The surface this binder covers lies toward the C-terminal end of a helix-turn-helix domain protein from Phascolarctobacterium succinatutens. It is mostly helical, with a mix of nonpolar, polar and charged side chains.

Target sequence: MNERLKLLRKALKLNQQEFADKIQVNRSTVAGYERGSTNLSERTITDICRVFYVNEDWLRAGEGDMFRARNTTNEELALQVGKLLKTDDEFTKNLFLEYLKLPPEMKTLFEDFVHNLAKSK

Starting minibinder, 90 residues: SLAVPGDTPPEAAFRPFARVLHREGRRMVREALARARDPRARRLLESALAEAERGLRMVEAGEDPMEIFRQFVRLMEPMVEYRRYVRAQQ

Modelled complex:
Amino acid sequence: MNERLKLLRKALKLNQQEFADKIQVNRSTVAGYERGSTNLSERTITDICRVFYVNEDWLRAGEGDMFRARNTTNEELALQVGKLLKTDDEFTKNLFLEYLKLPPEMKTLFEDFVHNLAKSK
Amino acid sequence: SLAVPGDTPPEAAFRPFARVLHREGRRMVREALARARDPRARRLLESALAEAERGLRMVEAGEDPMEIFRQFVRLMEPMVEYRRYVRAQQ
């Protein structure tokens, strides 16, 4: 586990201090985790997995991928917008632009339309 | 009834979706009209119904997909006004 924790920190491109700040512990505690001189509590394992989107089975036993699939709407949106900007699909870009310029009440109504369609299935 | 492929063809994929949007708008407006008694609520819903029917005609006629989207916006305008009006009655 301690060796995989170091691999995780390096994959995140964080130094020990930055990693410690994210999980609200001292840098010396992270150094102890990585050396194997400090045990990770169950709470600390849960915090690491929650904060950094880590696959707990990978951290504990090396099973599966290092990272879980992200479940954040903002990260997925940024990915899809980035893909859209790289395309030559001017229709889709113009469609999204027209949608984004709609008044908030129209966006809310549109969301209700989509929600109702999903329910009628 | 309409199946959209998993690919993202631009204009072609939008046309079946636009049909579904205008059909759903028409259905919702018809249901509200069946219950509405207030003359202003009825005028707003009748305007929305006309716009939904126009949108469906545009889809079937193969009109420009961006204009079909703008027609759906014209459908939403009276529906927004209807929702504002109903909310103000509470």
């Amino acid at each position: 586990m301690n060796e995989r924790l170091k691999l995780l920190r390096k994959a995140l491109k964080l130094n020990q201090q930055e990693f410690a700040d994210k999980i609200q512990v001292n840098r010396s505690t992270v150094a102890g985790y990585e050396r194997g001189s400090t045990n990770l509590s169950e709470r600390t394992i849960t915090d690491i997995c929650r904060v950094f989107y880590v696959n707990e089975d990978w951290l504990r036993a090396g099973e599966g991928d290092m990272f879980r699939a992200r479940n954040t709407t903002n990260e997925e949106l940024a990915l899809q917008v980035g893909k859209l900007l790289k395309t030559d699909d001017e229709f889709t870009k113009n469609l999204f632009l027209e949608y984004l310029k709609l008044p908030p009440e129209m966006k809310t109504l549109f969301e209700d339309f989509v929600h109702n369609l999903a329910k009628s299935k | 009834s309409l199946a959209v492929p998993g690919d993202t063809p631009p204009e072609a994929a939008f046309r079946p979706f636009a049909r579904v949007l205008h059909r759903e708008g028409r259905r919702m407006v018809r249901e509200a009209l069946a219950r509405a008694r207030d003359p202003r609520a009825r005028r707003l819903l009748e305007s929305a119904l006309a716009e939904a029917e126009r949108g469906l005609r545009m889809v079937e006629a193969g009109e420009d997909p961006m204009e079909i989207f703008r027609q759906f916006v014209r459908l939403m305008e009276p529906m927004v006004e209807y929702r504002r009006y109903v909310r103000a009655q509470q």

All structures and effects on binding here are computed by a model, not measured. Each candidate makes one substitution in the reference, the best design so far, and only a predicted improvement is carried forward.

Q: What does V to W at position 80, in the binder's third helix, do?

A: It is predicted to impair binding. V80 rests against the target's E105 and M106, and the much larger W may not fit there. The candidate cannot be placed reliably on the target, so this remains an inference.

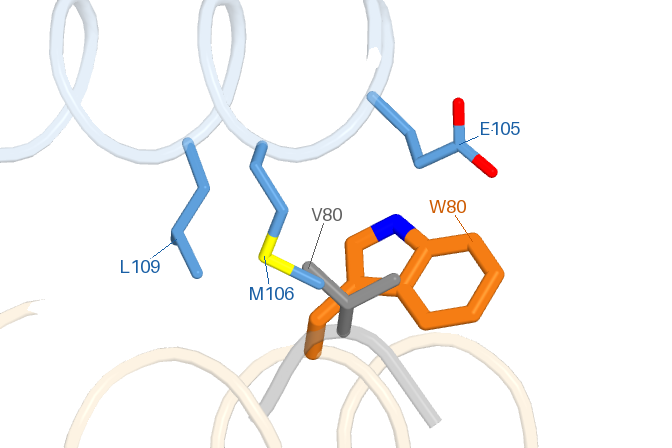
V to W at position 80, old side chain gray and new orange, with target residues E105, M106 and L109 in blue. In every panel, a dashed line is a polar contact in that particular model; only those that persist from model to model count as bonds in the text.

Q: What about F to N at position 72, in the same helix?

A: The prediction is impaired binding. F72 lies against the target's aromatic F110 and F113, which a small polar amide probably covers poorly. The candidate's own binding geometry is uncertain.

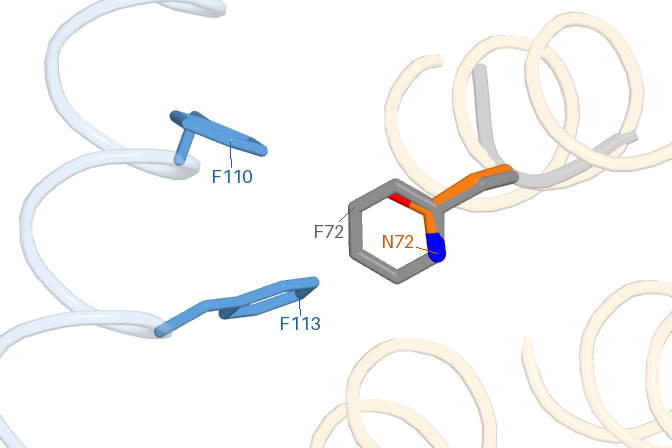
F to N at position 72, with the target's F110 and F113.

Q: How does R to F at position 87, late in the third helix, fare?

A: Predicted binding stays about the same. R87 only grazes the target's E105 and F87 finds no lasting partner, so little seems lost or gained.

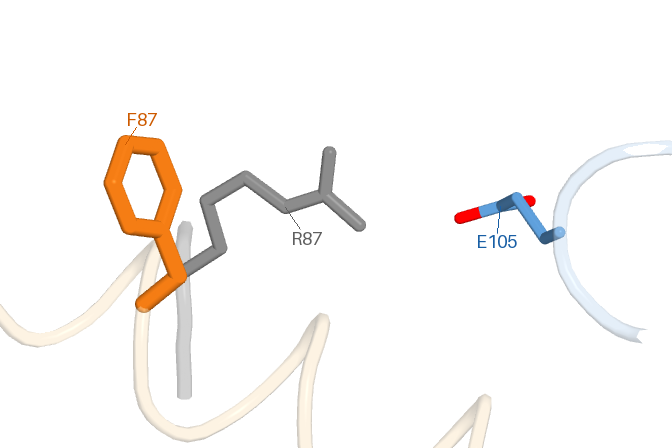
R to F at position 87, with the target's E105.

Q: What follows from M to Y at position 28, in the first helix?

A: Little changes in predicted binding. M28 sits against the target's F113, which Y28 merely brushes. Elsewhere, the binder's F69 reaches the target's F110, with no net benefit.

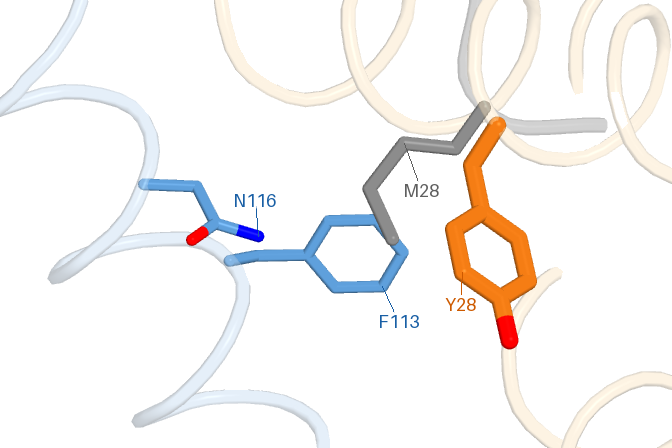
M to Y at position 28, with the target's F113 and N116.

Q: What does M to N at position 66, in the third helix, do?

A: This substitution is predicted to impair binding. M66 nestles among the target's F91, N94 and L95, a largely nonpolar patch that likely suits a short polar side chain poorly. No dependable bound arrangement emerges to confirm this.

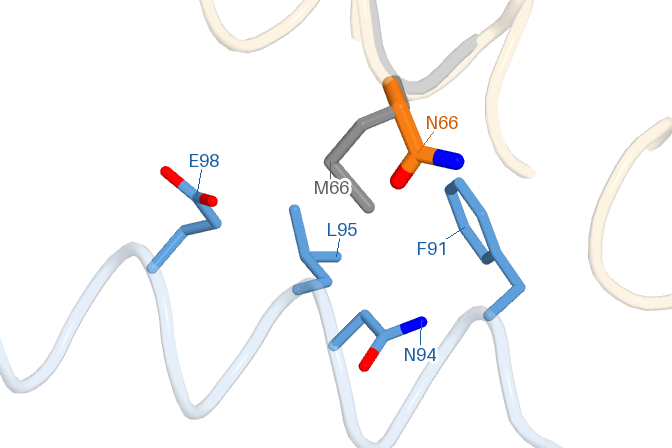
M to N at position 66, laid onto the reference's pose, with the target's F91, N94, L95 and E98.

Q: And M to L at position 66?

A: Binding is predicted to hold steady. L66 keeps the target's F91 and N94 but loses L95, while the binder's F69 and R70 gain packing against the target's F110 and E98, respectively. Staying nonpolar appears to be enough.

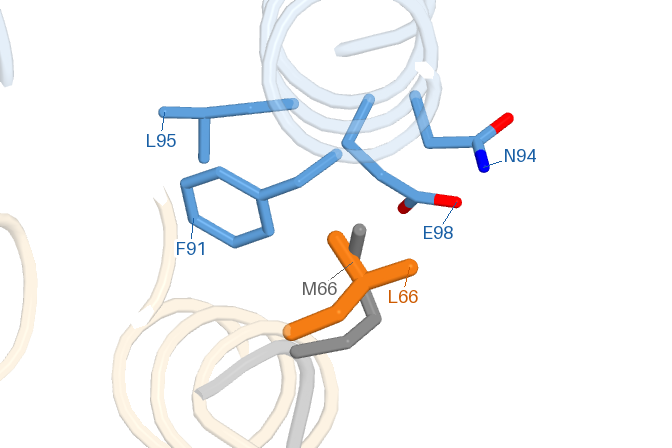
M to L at position 66, with the target's F91, N94, L95 and E98.

Q: How does R to I at position 83, in the third helix, fare?

A: It is predicted to be roughly neutral. R83 leans on the target's L109 and forms a salt bridge with D112, whereas I83 only skims L109. The bridge may be worth little, as is common for charge pairs exposed to water.

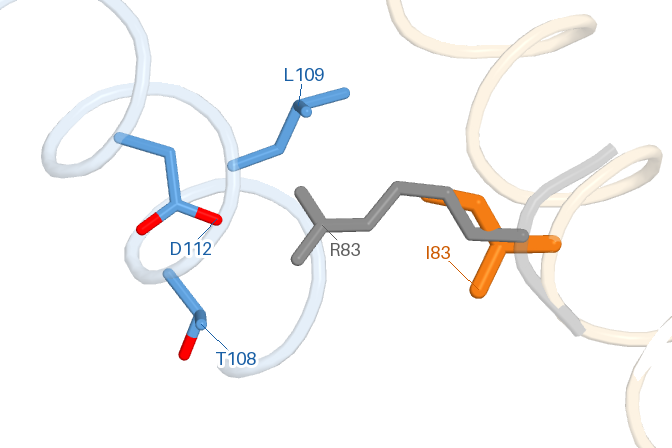
R to I at position 83, with the target's T108, L109 and D112.

Q: What comes of F to W at position 69, in the third helix?

A: It is predicted to improve binding, and this candidate becomes the reference. F69 contacts the target's L95 and E98; W69 keeps both and extends to L102 and F110. The binder's M76 also gains the target's M106. The larger ring plausibly fills nonpolar space that F leaves open.

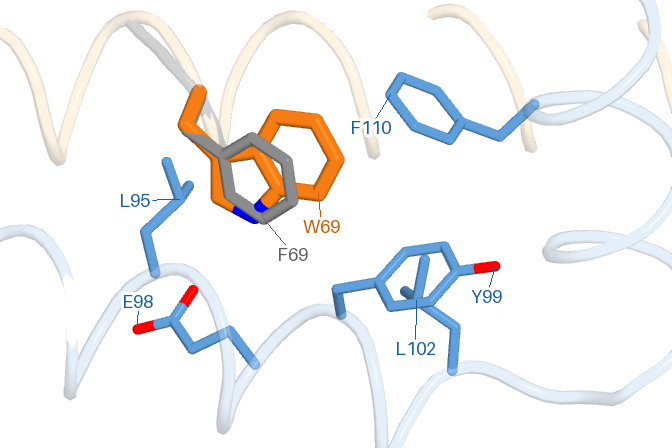
F to W at position 69, with the target's L95, E98, Y99, L102 and F110.

Q: What about E to M at position 24, in the first helix?

A: Predicted binding is essentially unchanged. Like E24, M24 lies against the target's F113 and L117, and it adds N116. An added contact need not bring an advantage.

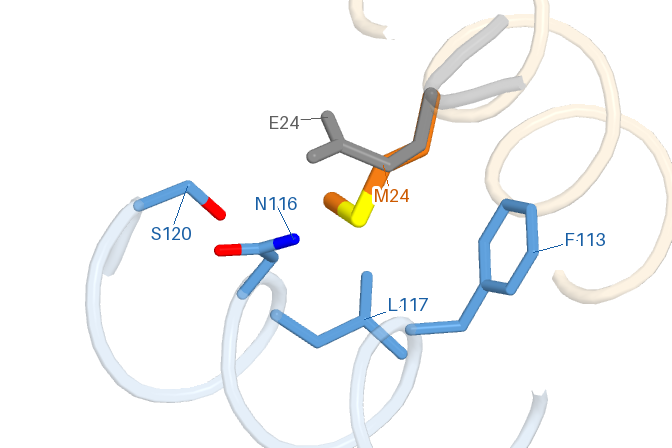
E to M at position 24, with the target's F113, N116, L117 and S120.

Q: What does M to R at position 66 do?

A: It is predicted to impair binding severely. Where M66 fits against the target's F91, N94 and L95, R66 hardly reaches F91 and N94, and the binder's W69 loses the target's E98. A charge is probably costly to bury in this patch.

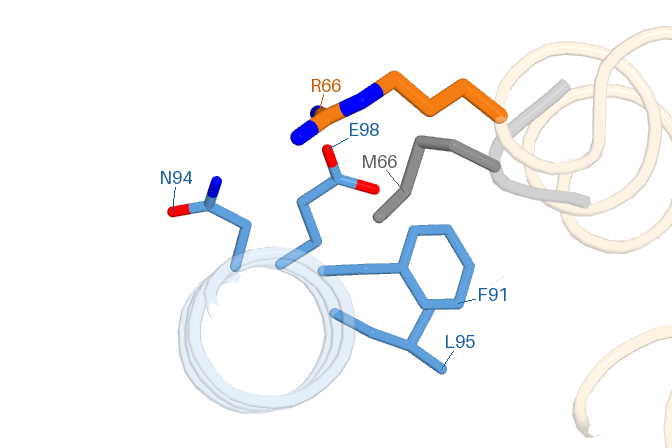
M to R at position 66, with the target's F91, N94, L95 and E98.

Q: How does M to L at position 66 fare with W69 in the binder?

A: The prediction is about level with the reference. L66 again keeps the target's F91 and N94 without L95, and the binder's R70 gains packing against the target's E98. Nonpolar character seems to matter more than exact shape.

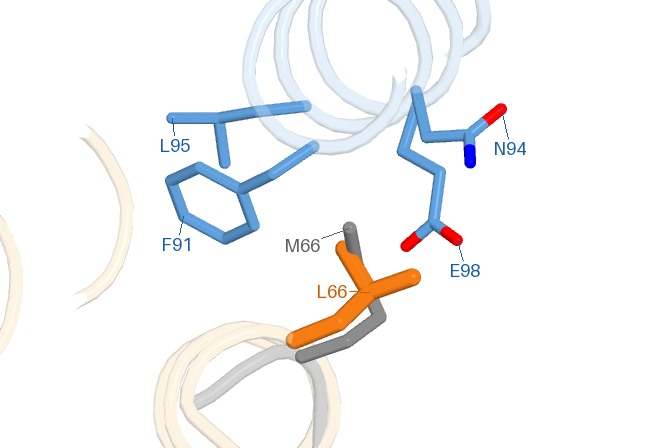
M to L at position 66, with the target's F91, N94, L95 and E98.

Q: What follows from L to A at position 21, in the first helix?

A: Impaired binding is predicted. L21 reaches the target's F110, but A21 only brushes F113 and L117, probably leaving a gap. The binder's M76 also loses the target's M106, and a new hydrogen bond from W69 to the target's E98 does not compensate.

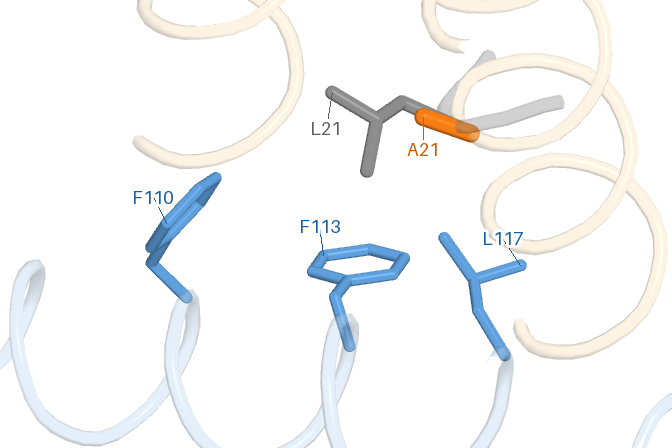
L to A at position 21, with the target's F110, F113 and L117.

Q: And V to E at position 20, next door?

A: Binding is predicted to improve, so E20 joins W69 in the reference. Both V and E touch the target's L117, suggesting an indirect effect. The binder's L21 gains L117, and its E24 packs against and hydrogen-bonds to the target's N116, although its V80 loses the target's L109.

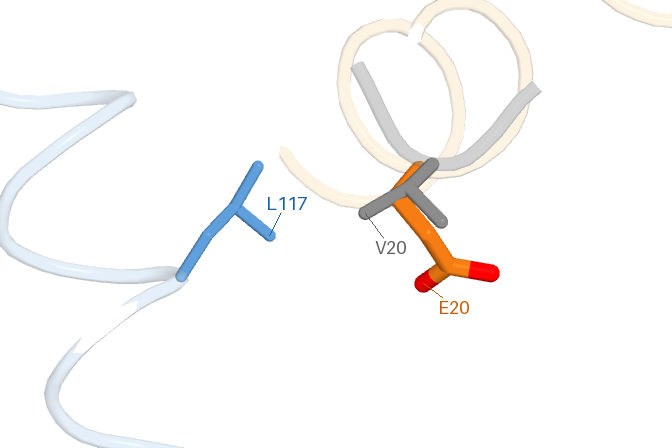
V to E at position 20, with the target's L117.

Q: What does R to H at position 83 do?

A: It leaves predicted binding much as it is. The salt bridge to the target's D112 gives way to a glancing contact with L109, again suggesting that this bridge is dispensable.

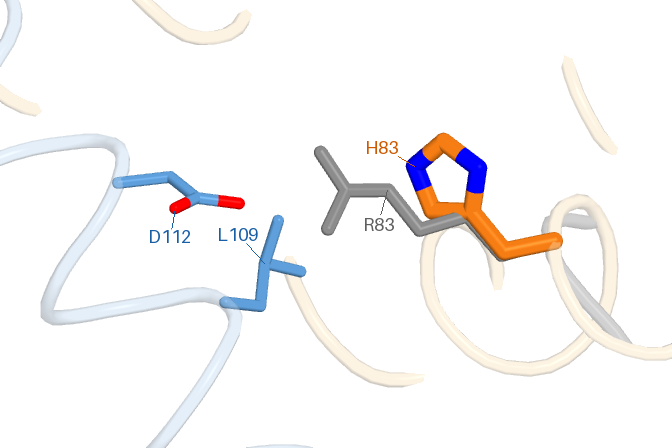
R to H at position 83, with the target's L109 and D112.

Q: What about R to H at position 84, also in the third helix?

A: No appreciable change is predicted. R84 lies against the target's E105 and pairs with its charge, while H84 scarcely reaches it. This pairing, too, appears to contribute little.

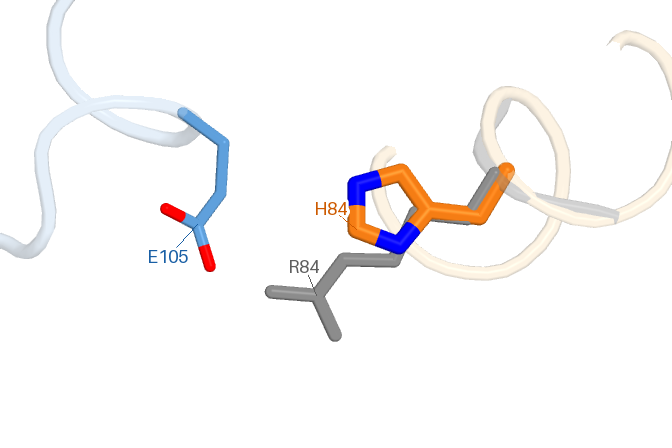
R to H at position 84, with the target's E105.

Q: How does M to L at position 66 fare with both E20 and W69 in the binder?

A: Predicted binding is again similar. L66 retains the target's F91 and N94 and gives up L95. The binder's E11 comes near the target's like-charged D89, without an evident net penalty.

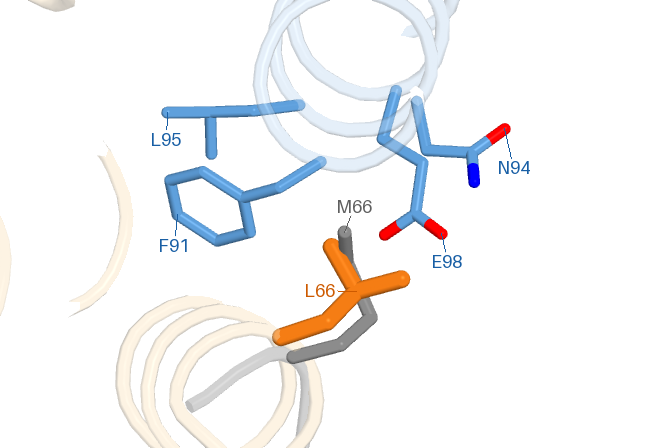
M to L at position 66, with the target's F91, N94, L95 and E98.

Q: What comes of R to K at position 87?

A: The substitution is predicted to be neutral. K keeps the positive charge but has no steady target partner, and the faint contact of R87 with the target's E105 seems little to lose.

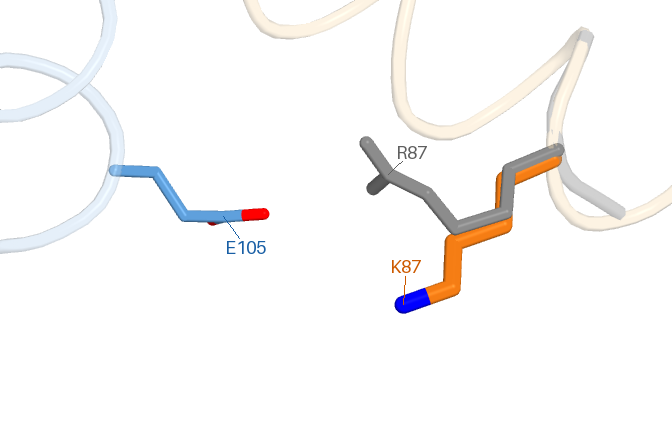
R to K at position 87, with the target's E105.

Q: What does P to S at position 10, early in the first helix, do?

A: It is predicted to improve binding, and S10 enters the reference. P10 simply rests against D89 in a target loop, whereas S10 hydrogen-bonds to the target's D89 and T92. Unlike P, S can donate hydrogen bonds, which plausibly explains the gain. The binder's V80 also regains the target's L109.

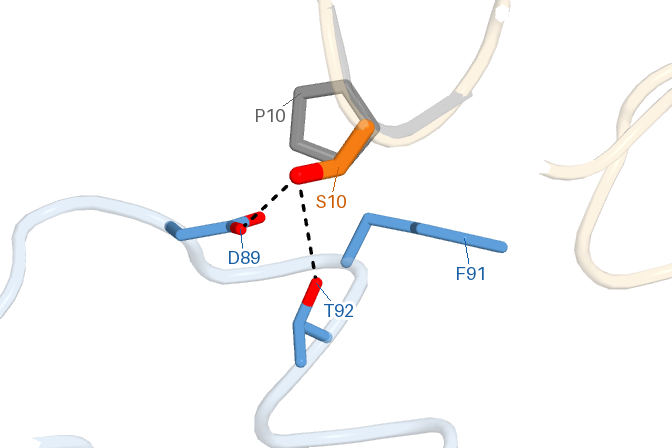
P to S at position 10, with the target's D89, F91 and T92.

Q: And R to N at position 87?

A: Predicted binding hardly moves. In this reference R87 forms a salt bridge with the target's E105, while N87 makes no persistent contact, so this bridge also looks optional.

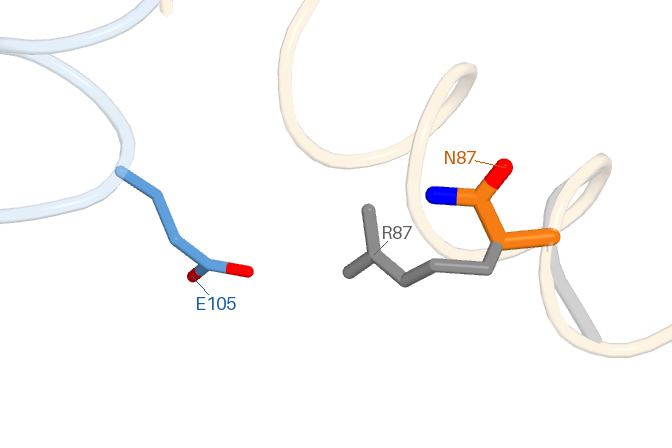
R to N at position 87, with the target's E105.

The best design overall combines P to S at position 10, V to E at position 20 and F to W at position 69. Its modelled interface is confident, and it is predicted to bind far better than the start.

Final sequence: SLAVPGDTPSEAAFRPFARELHREGRRMVREALARARDPRARRLLESALAEAERGLRMVEAGEDPMEIWRQFVRLMEPMVEYRRYVRAQQ

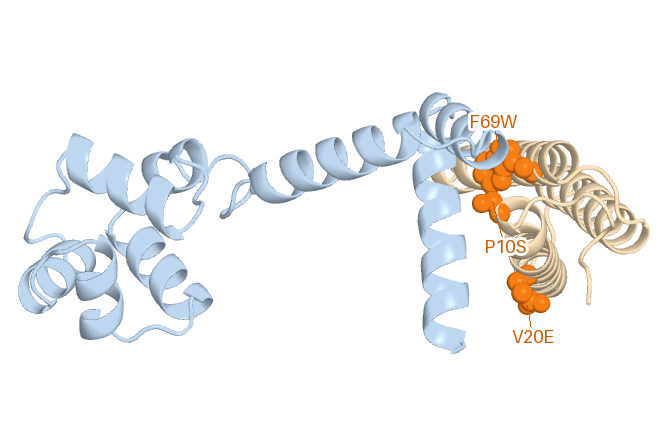
The final complex, target pale blue and binder pale orange, with side chains that differ from the start as orange spheres.

For this target, the predictions favor a binder whose first and third helices cover the target's F91, L95, L102, F110, F113 and L117 with substantial nonpolar side chains. On the binder, that means L at position 21, M or L at 66, W at 69 and F at 72. Around that core, they favor S at position 10, hydrogen-bonding to the target's D89 and T92, and E at 20, beside the target's L117.

Binder positions 24, 28, 83, 84 and 87 tolerate the substitutions tried, and the salt bridges to the target's E105 and D112 appear individually expendable. The predictions argue against polar or charged side chains at binder position 66, a small polar one at 72, trimming 21 to A, and the bulk of W at 80.